# Side-chain replacements in a minibinder against a DUF192 protein

The binder covers a surface made mostly of loops, where hydrophobic side chains and exposed backbone lie among histidines and arginines. This surface belongs to a DUF192 domain-containing protein from Actinomycetota, and the sequence shown may be one domain of it.

Target sequence: MSWLVSEARVLASAESATTRTERRRGLLGRTGIEGAYVIDPCRWVHTVGMKFPIDVAFLDGDGVVVRTAQMPRHRVGLPMLRARSVIEAEAGAFARWGLCVGDTIEVRCDSTATTADQA

Starting minibinder, 71 residues: NHGSDDEKEWIEFLKDLIIEKKEEFKKEPSEDLRNILKEAIRQLEFFKERGVIGDEYDDLIEDTKRVLAEN

Folding the sequences together gives this model.
């Protein structure tokens, strides 16, 4: 189990794309997702063929959120040349989690996810 | 969604997308298809301005603009 963490605060559960095929597919074919979907590396996204709208965050190489957007279905996203990775979620999720531009985001696995914050 | 970090892979995706969605648009125009085609063309033009691609997609771009204007 993995988690999105910002400044020792857990924002959400996370899944990561671990293969090239998974990175290219993203959330295509799903009807929703409860947490975050992390795609690394990634600088371009689209929602052509998606079943639900998404929130998208672009992170630089230091894990800093440099841009967010809410994307309806059936769109080709604007390129984000500074991005290293992308976080996707259901539309509205970033607001609920408090994920904002300027946040530094880490993905932590269960073996390390709670060491900084057992509150 | 489809994520990528490889410019060649993304450009090939854009080309294939334009070819496929242009034919769909001719048969049944929609605002979703129009938005897809307009943005895909704009991104190919961006790559041309940066010198990443040359003239190889000019005919595709111009034909697609014509199709969009006709509907």

The binder meets the target with its N-terminal loop and its first two helices. Each candidate is made from, and compared with, the best design so far, called the reference. All structures and outcomes here are computed, and none rests on a binding measurement.

## 1. L17G

Predicted affinity decreases sharply with L17G. In the reference, L17 on helix 1 rests against target V48, whereas the glycine candidate cannot be placed reliably on the target. Glycine removes the hydrophobic side chain and also tends to destabilize helices, so either effect could be responsible.

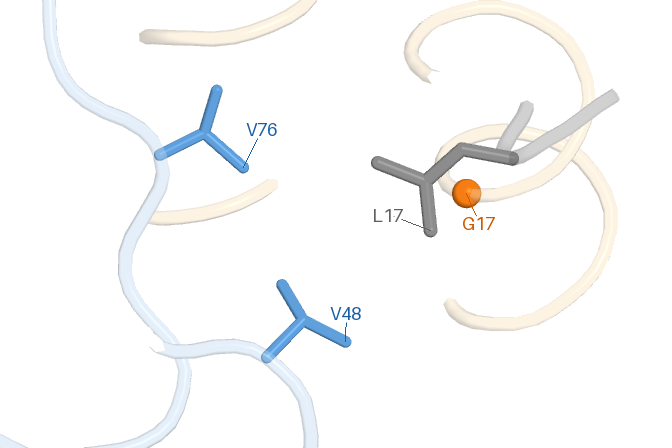
L17G near target V48 and V76, with the old side chain in gray, the new one in orange and target residues in blue. In every panel, a dashed line is a polar contact in that particular model; the description keeps to bonds found in a majority of the models.

## 2. D6V

The D6V candidate comes out behind in the prediction. D6, early in helix 1, only grazes target W44, yet valine leaves the binding geometry uncertain. So marginal a contact does not explain the loss.

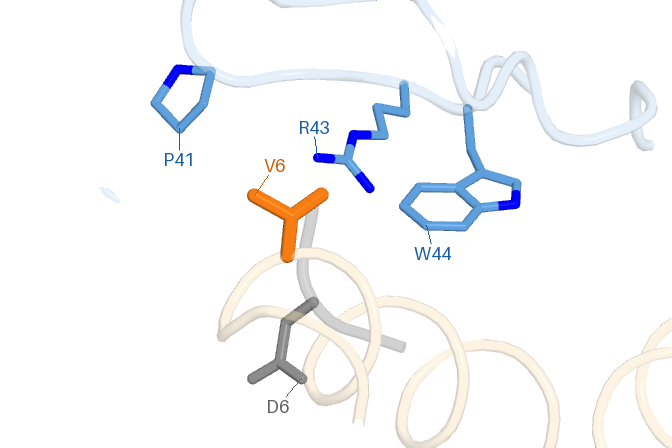
D6V beside target P41, R43 and W44.

## 3. D5S

D5S leaves predicted binding about the same, and the reference keeps aspartate. Either residue at this helix 1 position touches target P41 and forms a backbone hydrogen bond with target R43. Neither interaction appears to need the negative charge.

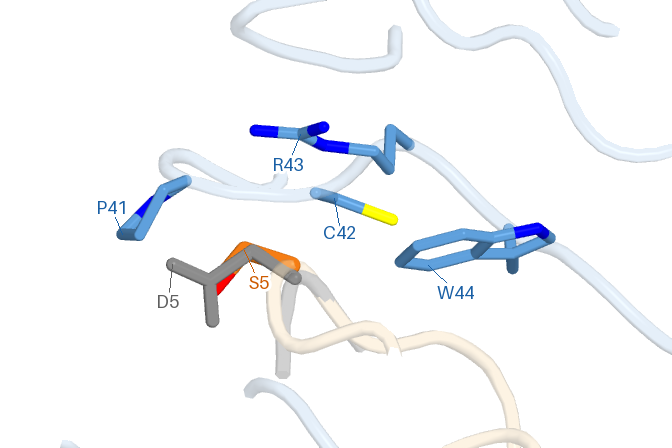
D5S with target P41, C42, R43 and W44.

## 4. W10A

With W10A, predicted binding is weaker. The large indole of W10 extends from helix 1 across target W44, V45, H46 and V76, while the alanine candidate has no dependable placement. A methyl group is probably too small to cover this patch.

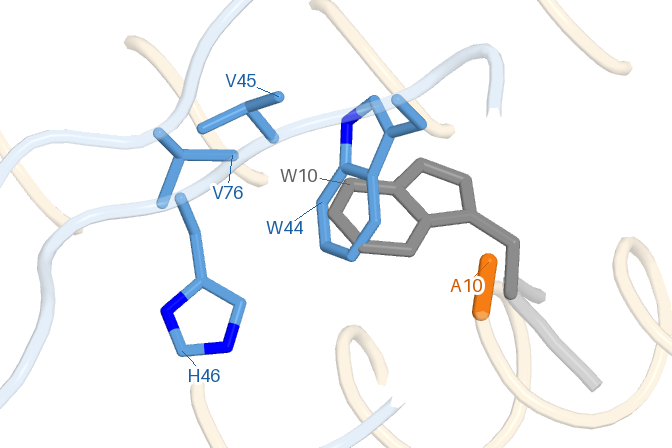
W10A and target W44, V45, H46 and V76.

## 5. D6F

Predicted affinity decreases with D6F. The reference has only a faint contact between D6 and target W44, and phenylalanine yields no well-defined complex. An aromatic ring might be expected to pair with that tryptophan, but the prediction gives no support for this.

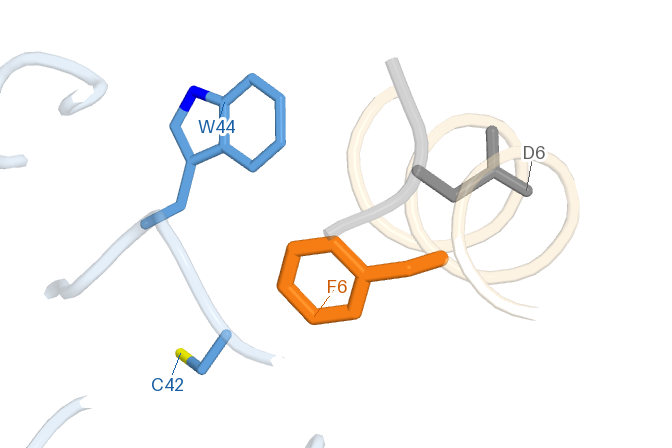
D6F near target C42 and W44.

## 6. H2S

H2S comes out roughly level in the prediction and is not retained. H2, in the binder's N-terminal loop, lies against target R24 and H46 and forms a backbone hydrogen bond with the latter. Serine makes no lasting contact, which suggests that these interactions contribute little.

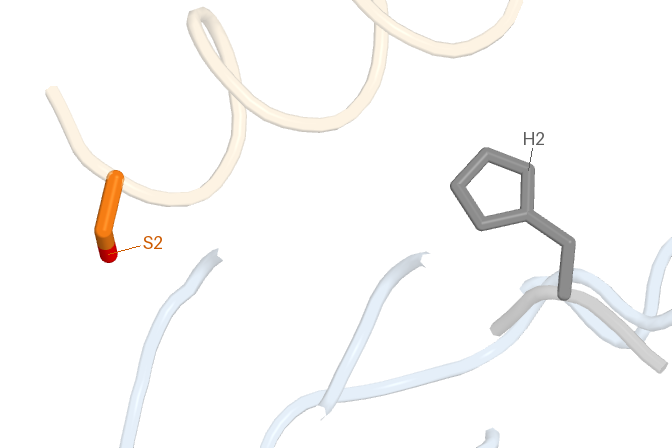
H2S, with the old binder laid onto the new pose and no target residue close enough to draw.

## 7. A40S

Predicted affinity increases with A40S, and this candidate becomes the reference. A40 on helix 2 has no persistent contact with the target, while serine just brushes target V76. A small hydroxyl group may suit the neighbouring target loop, but this light contact does not establish the reason for the gain.

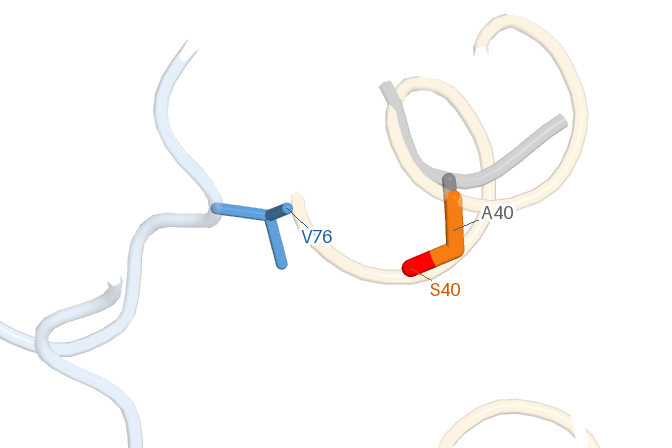
A40S beside target V76.

## 8. D32Q

Predicted binding is essentially unchanged by D32Q, so aspartate stays. D32 on helix 2 contacts target H74 and forms a salt bridge with target R75. Glutamine loses the bridge but keeps the H74 contact and adds a hydrogen bond to it. The binder also shifts, and its E39 trades packing against target V76 for a hydrogen bond to that residue's backbone and a salt bridge with R75. These gains may offset the losses.

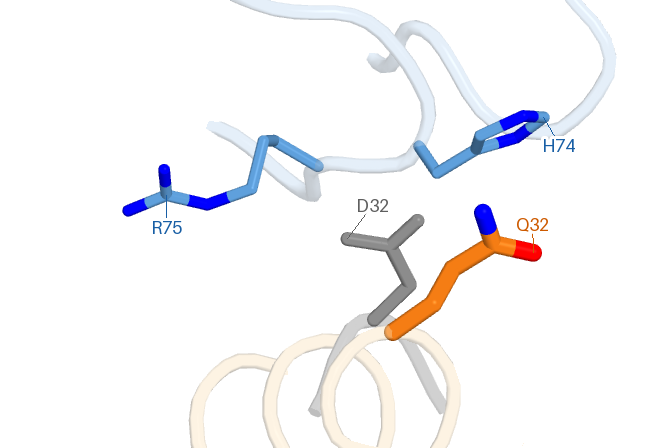
D32Q with target H74 and R75.

## 9. E39K

E39K makes predicted binding weaker. E39 on helix 2 lies against target V76, which lysine hardly reaches. Besides reducing that contact, the replacement puts a positive charge in the vicinity of target R75, where it is probably unfavorable.

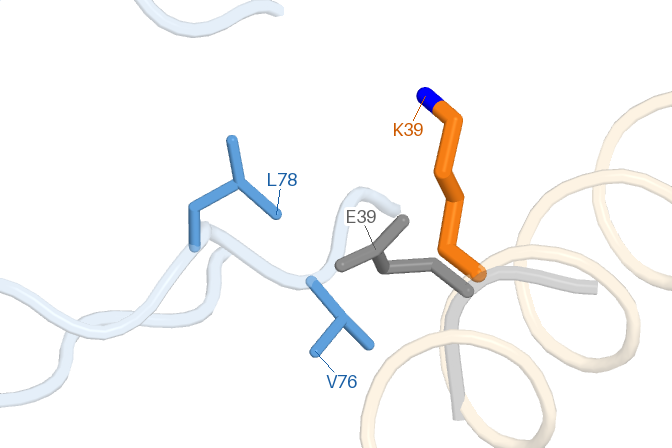
E39K near target V76 and L78.

## 10. E39D

The E39D candidate comes out ahead in the prediction and becomes the reference, carrying A40S with it. Aspartate keeps the contact with target V76, hydrogen-bonds to its backbone and forms a salt bridge with target R75. Elsewhere, binder D32 loses its own bridge to R75, while binder F46 and R50 gain contacts with target P79 and L81, respectively. The charge at position 39 is unchanged, so the shorter side chain plausibly positions the carboxylate better and lets helix 2 settle along the loop.

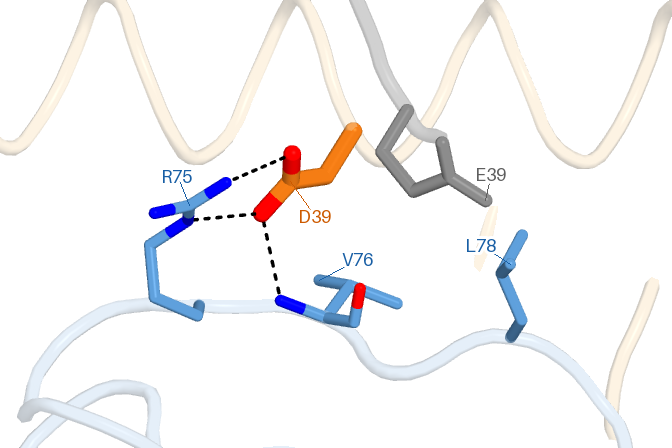
E39D with target R75, V76 and L78.

## 11. D39Y

Predicted binding is far weaker with D39Y. Tyrosine reaches target L78 but gives up the salt bridge to target R75 and both the packing and the backbone hydrogen bond at target V76. Together with the lysine result, this points to a preference for a compact acidic residue.

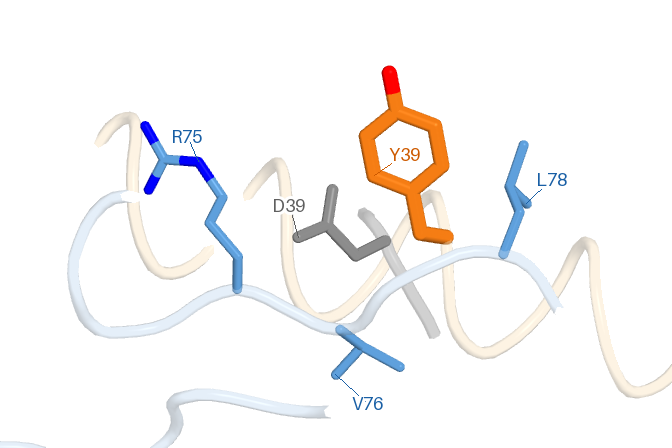
D39Y among target R75, V76 and L78.

## 12. I36L

I36L comes out far behind in the prediction. I36 on helix 2 fits against target V48 and H74, whereas leucine keeps V48 and exchanges H74 for R75. Binder W10 gains target V45 but loses V76, and binder D32 and N35 lose their respective contacts with target H74 and R75. Since the two side chains are the same size, the branching of isoleucine seems to matter for seating its neighbours.

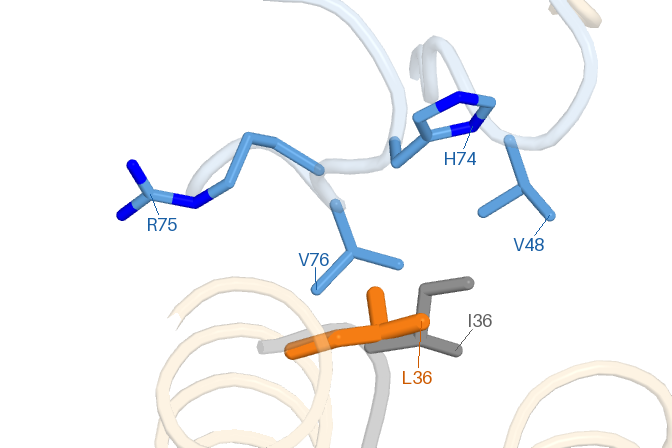
I36L with target V48, H74, R75 and V76.

## 13. D6Y

With D6Y, predicted affinity decreases. Tyrosine swaps the glancing contact with target W44 for a hydrogen bond to target R23, and the binder shifts. Its R42 and F46 gain contacts with target L78 and L81, but its H2, S4 and D5 lose interactions with target H46, R43 and P41, respectively. Valine, phenylalanine and tyrosine all remove a negative charge near the start of helix 1, where it may stabilize the helix or complement the target's arginines.

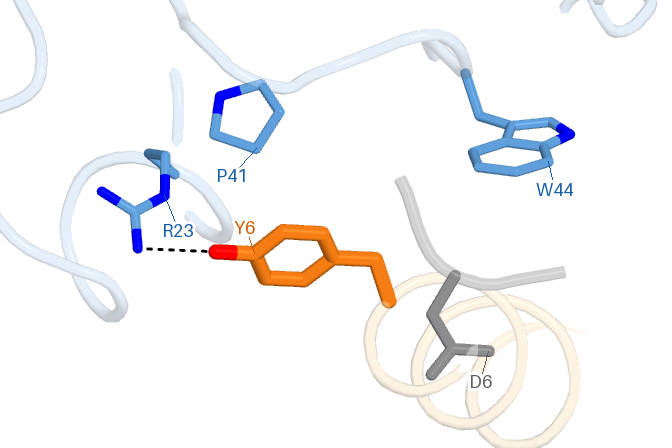
D6Y near target R23, P41 and W44.

## 14. Q43N

Predicted binding is stronger with Q43N, which joins E39D/A40S in the reference. On helix 2, asparagine preserves glutamine's hydrogen bond to the backbone of target G77 and its contact with target L78, but no longer touches target P79. Binder R42, F46 and F47 gain contacts with target L78, L81 and P79, respectively. The shorter amide may make the same hydrogen bond while letting nearby side chains approach the loop.

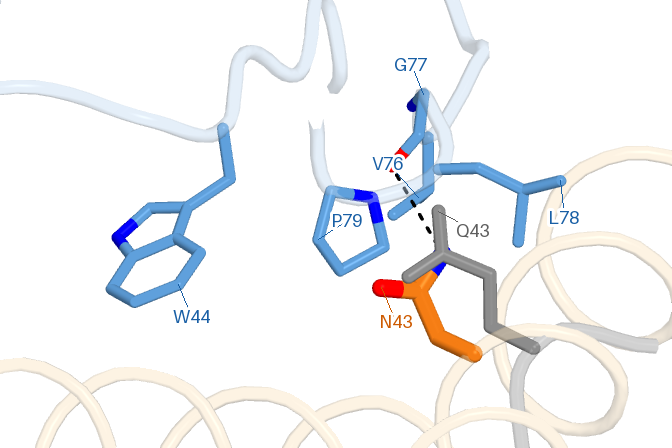
Q43N with target W44, V76, G77, L78 and P79.

## 15. S40D

S40D brings a large decrease in predicted affinity. Serine sits at the very edge of target V76, and with aspartate no reliable bound arrangement emerges. A site that accepts alanine and serine may be too tight, or too shielded from water, for a carboxylate.

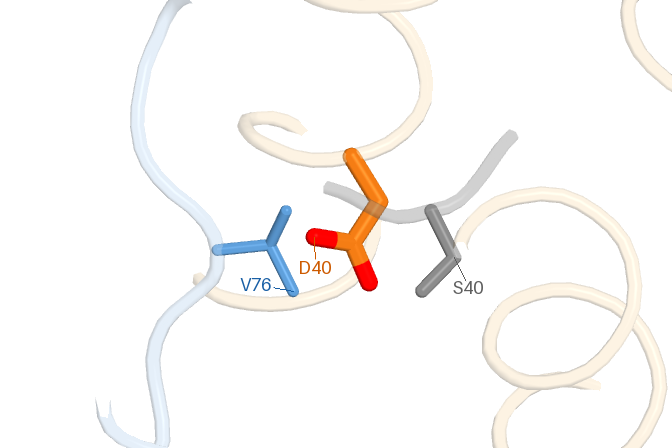
S40D next to target V76.

## 16. H2D

H2D has no appreciable effect on predicted binding and is not carried forward. In the current reference, binder H2 has no consistent contact with the target, and aspartate makes none either. As with serine, this loop position appears tolerant.

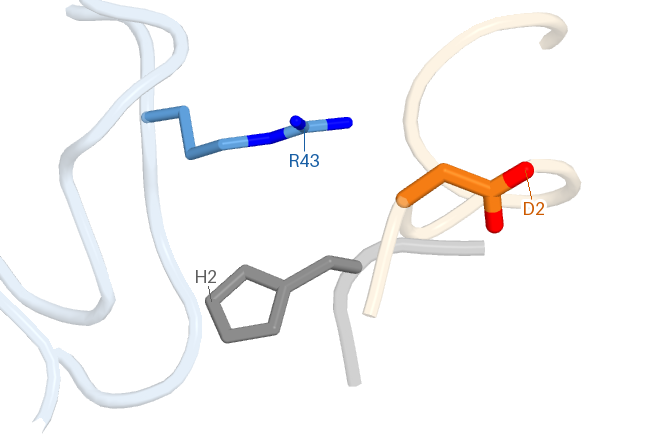
H2D near target R43, with the old binder laid onto the new pose.

## The final design and the target's preferences

The best design is E39D/A40S/Q43N. It comes out far ahead of the starting design in the prediction, and its interface is modelled with confidence.

Final sequence: NHGSDDEKEWIEFLKDLIIEKKEEFKKEPSEDLRNILKDSIRNLEFFKERGVIGDEYDDLIEDTKRVLAEN

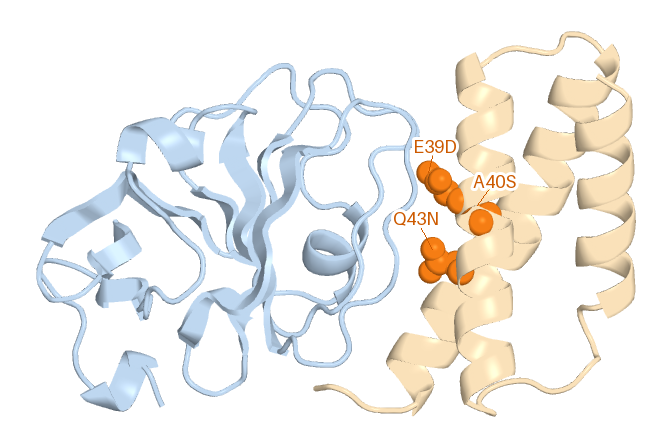
The whole final complex, with the target in pale blue, the binder in pale orange and the side chains changed by E39D/A40S/Q43N as orange spheres.

The predictions favor a binder that covers the target's loops with well-fitted hydrophobic side chains. Binder W10 spans target W44, H46 and V76, binder L17 meets target V48, and binder I36 fits against target V48 and H74. Binder F13, F46 and F47 extend this coverage, and binder E9 pairs with target R20, although none of these is tested by replacement.

Along helix 2, the predictions favor short polar side chains: aspartate at 39 for target R75 and the V76 backbone, serine at 40 beside target V76, and asparagine at 43 for the backbone of target G77. Binder positions 2, 5 and 32 tolerate the polar replacements tried. The predictions disfavor trimming W10 or L17 to very small residues, exchanging I36 for leucine, placing lysine or tyrosine at 39 or aspartate at 40, and replacing D6 with a hydrophobic or aromatic residue.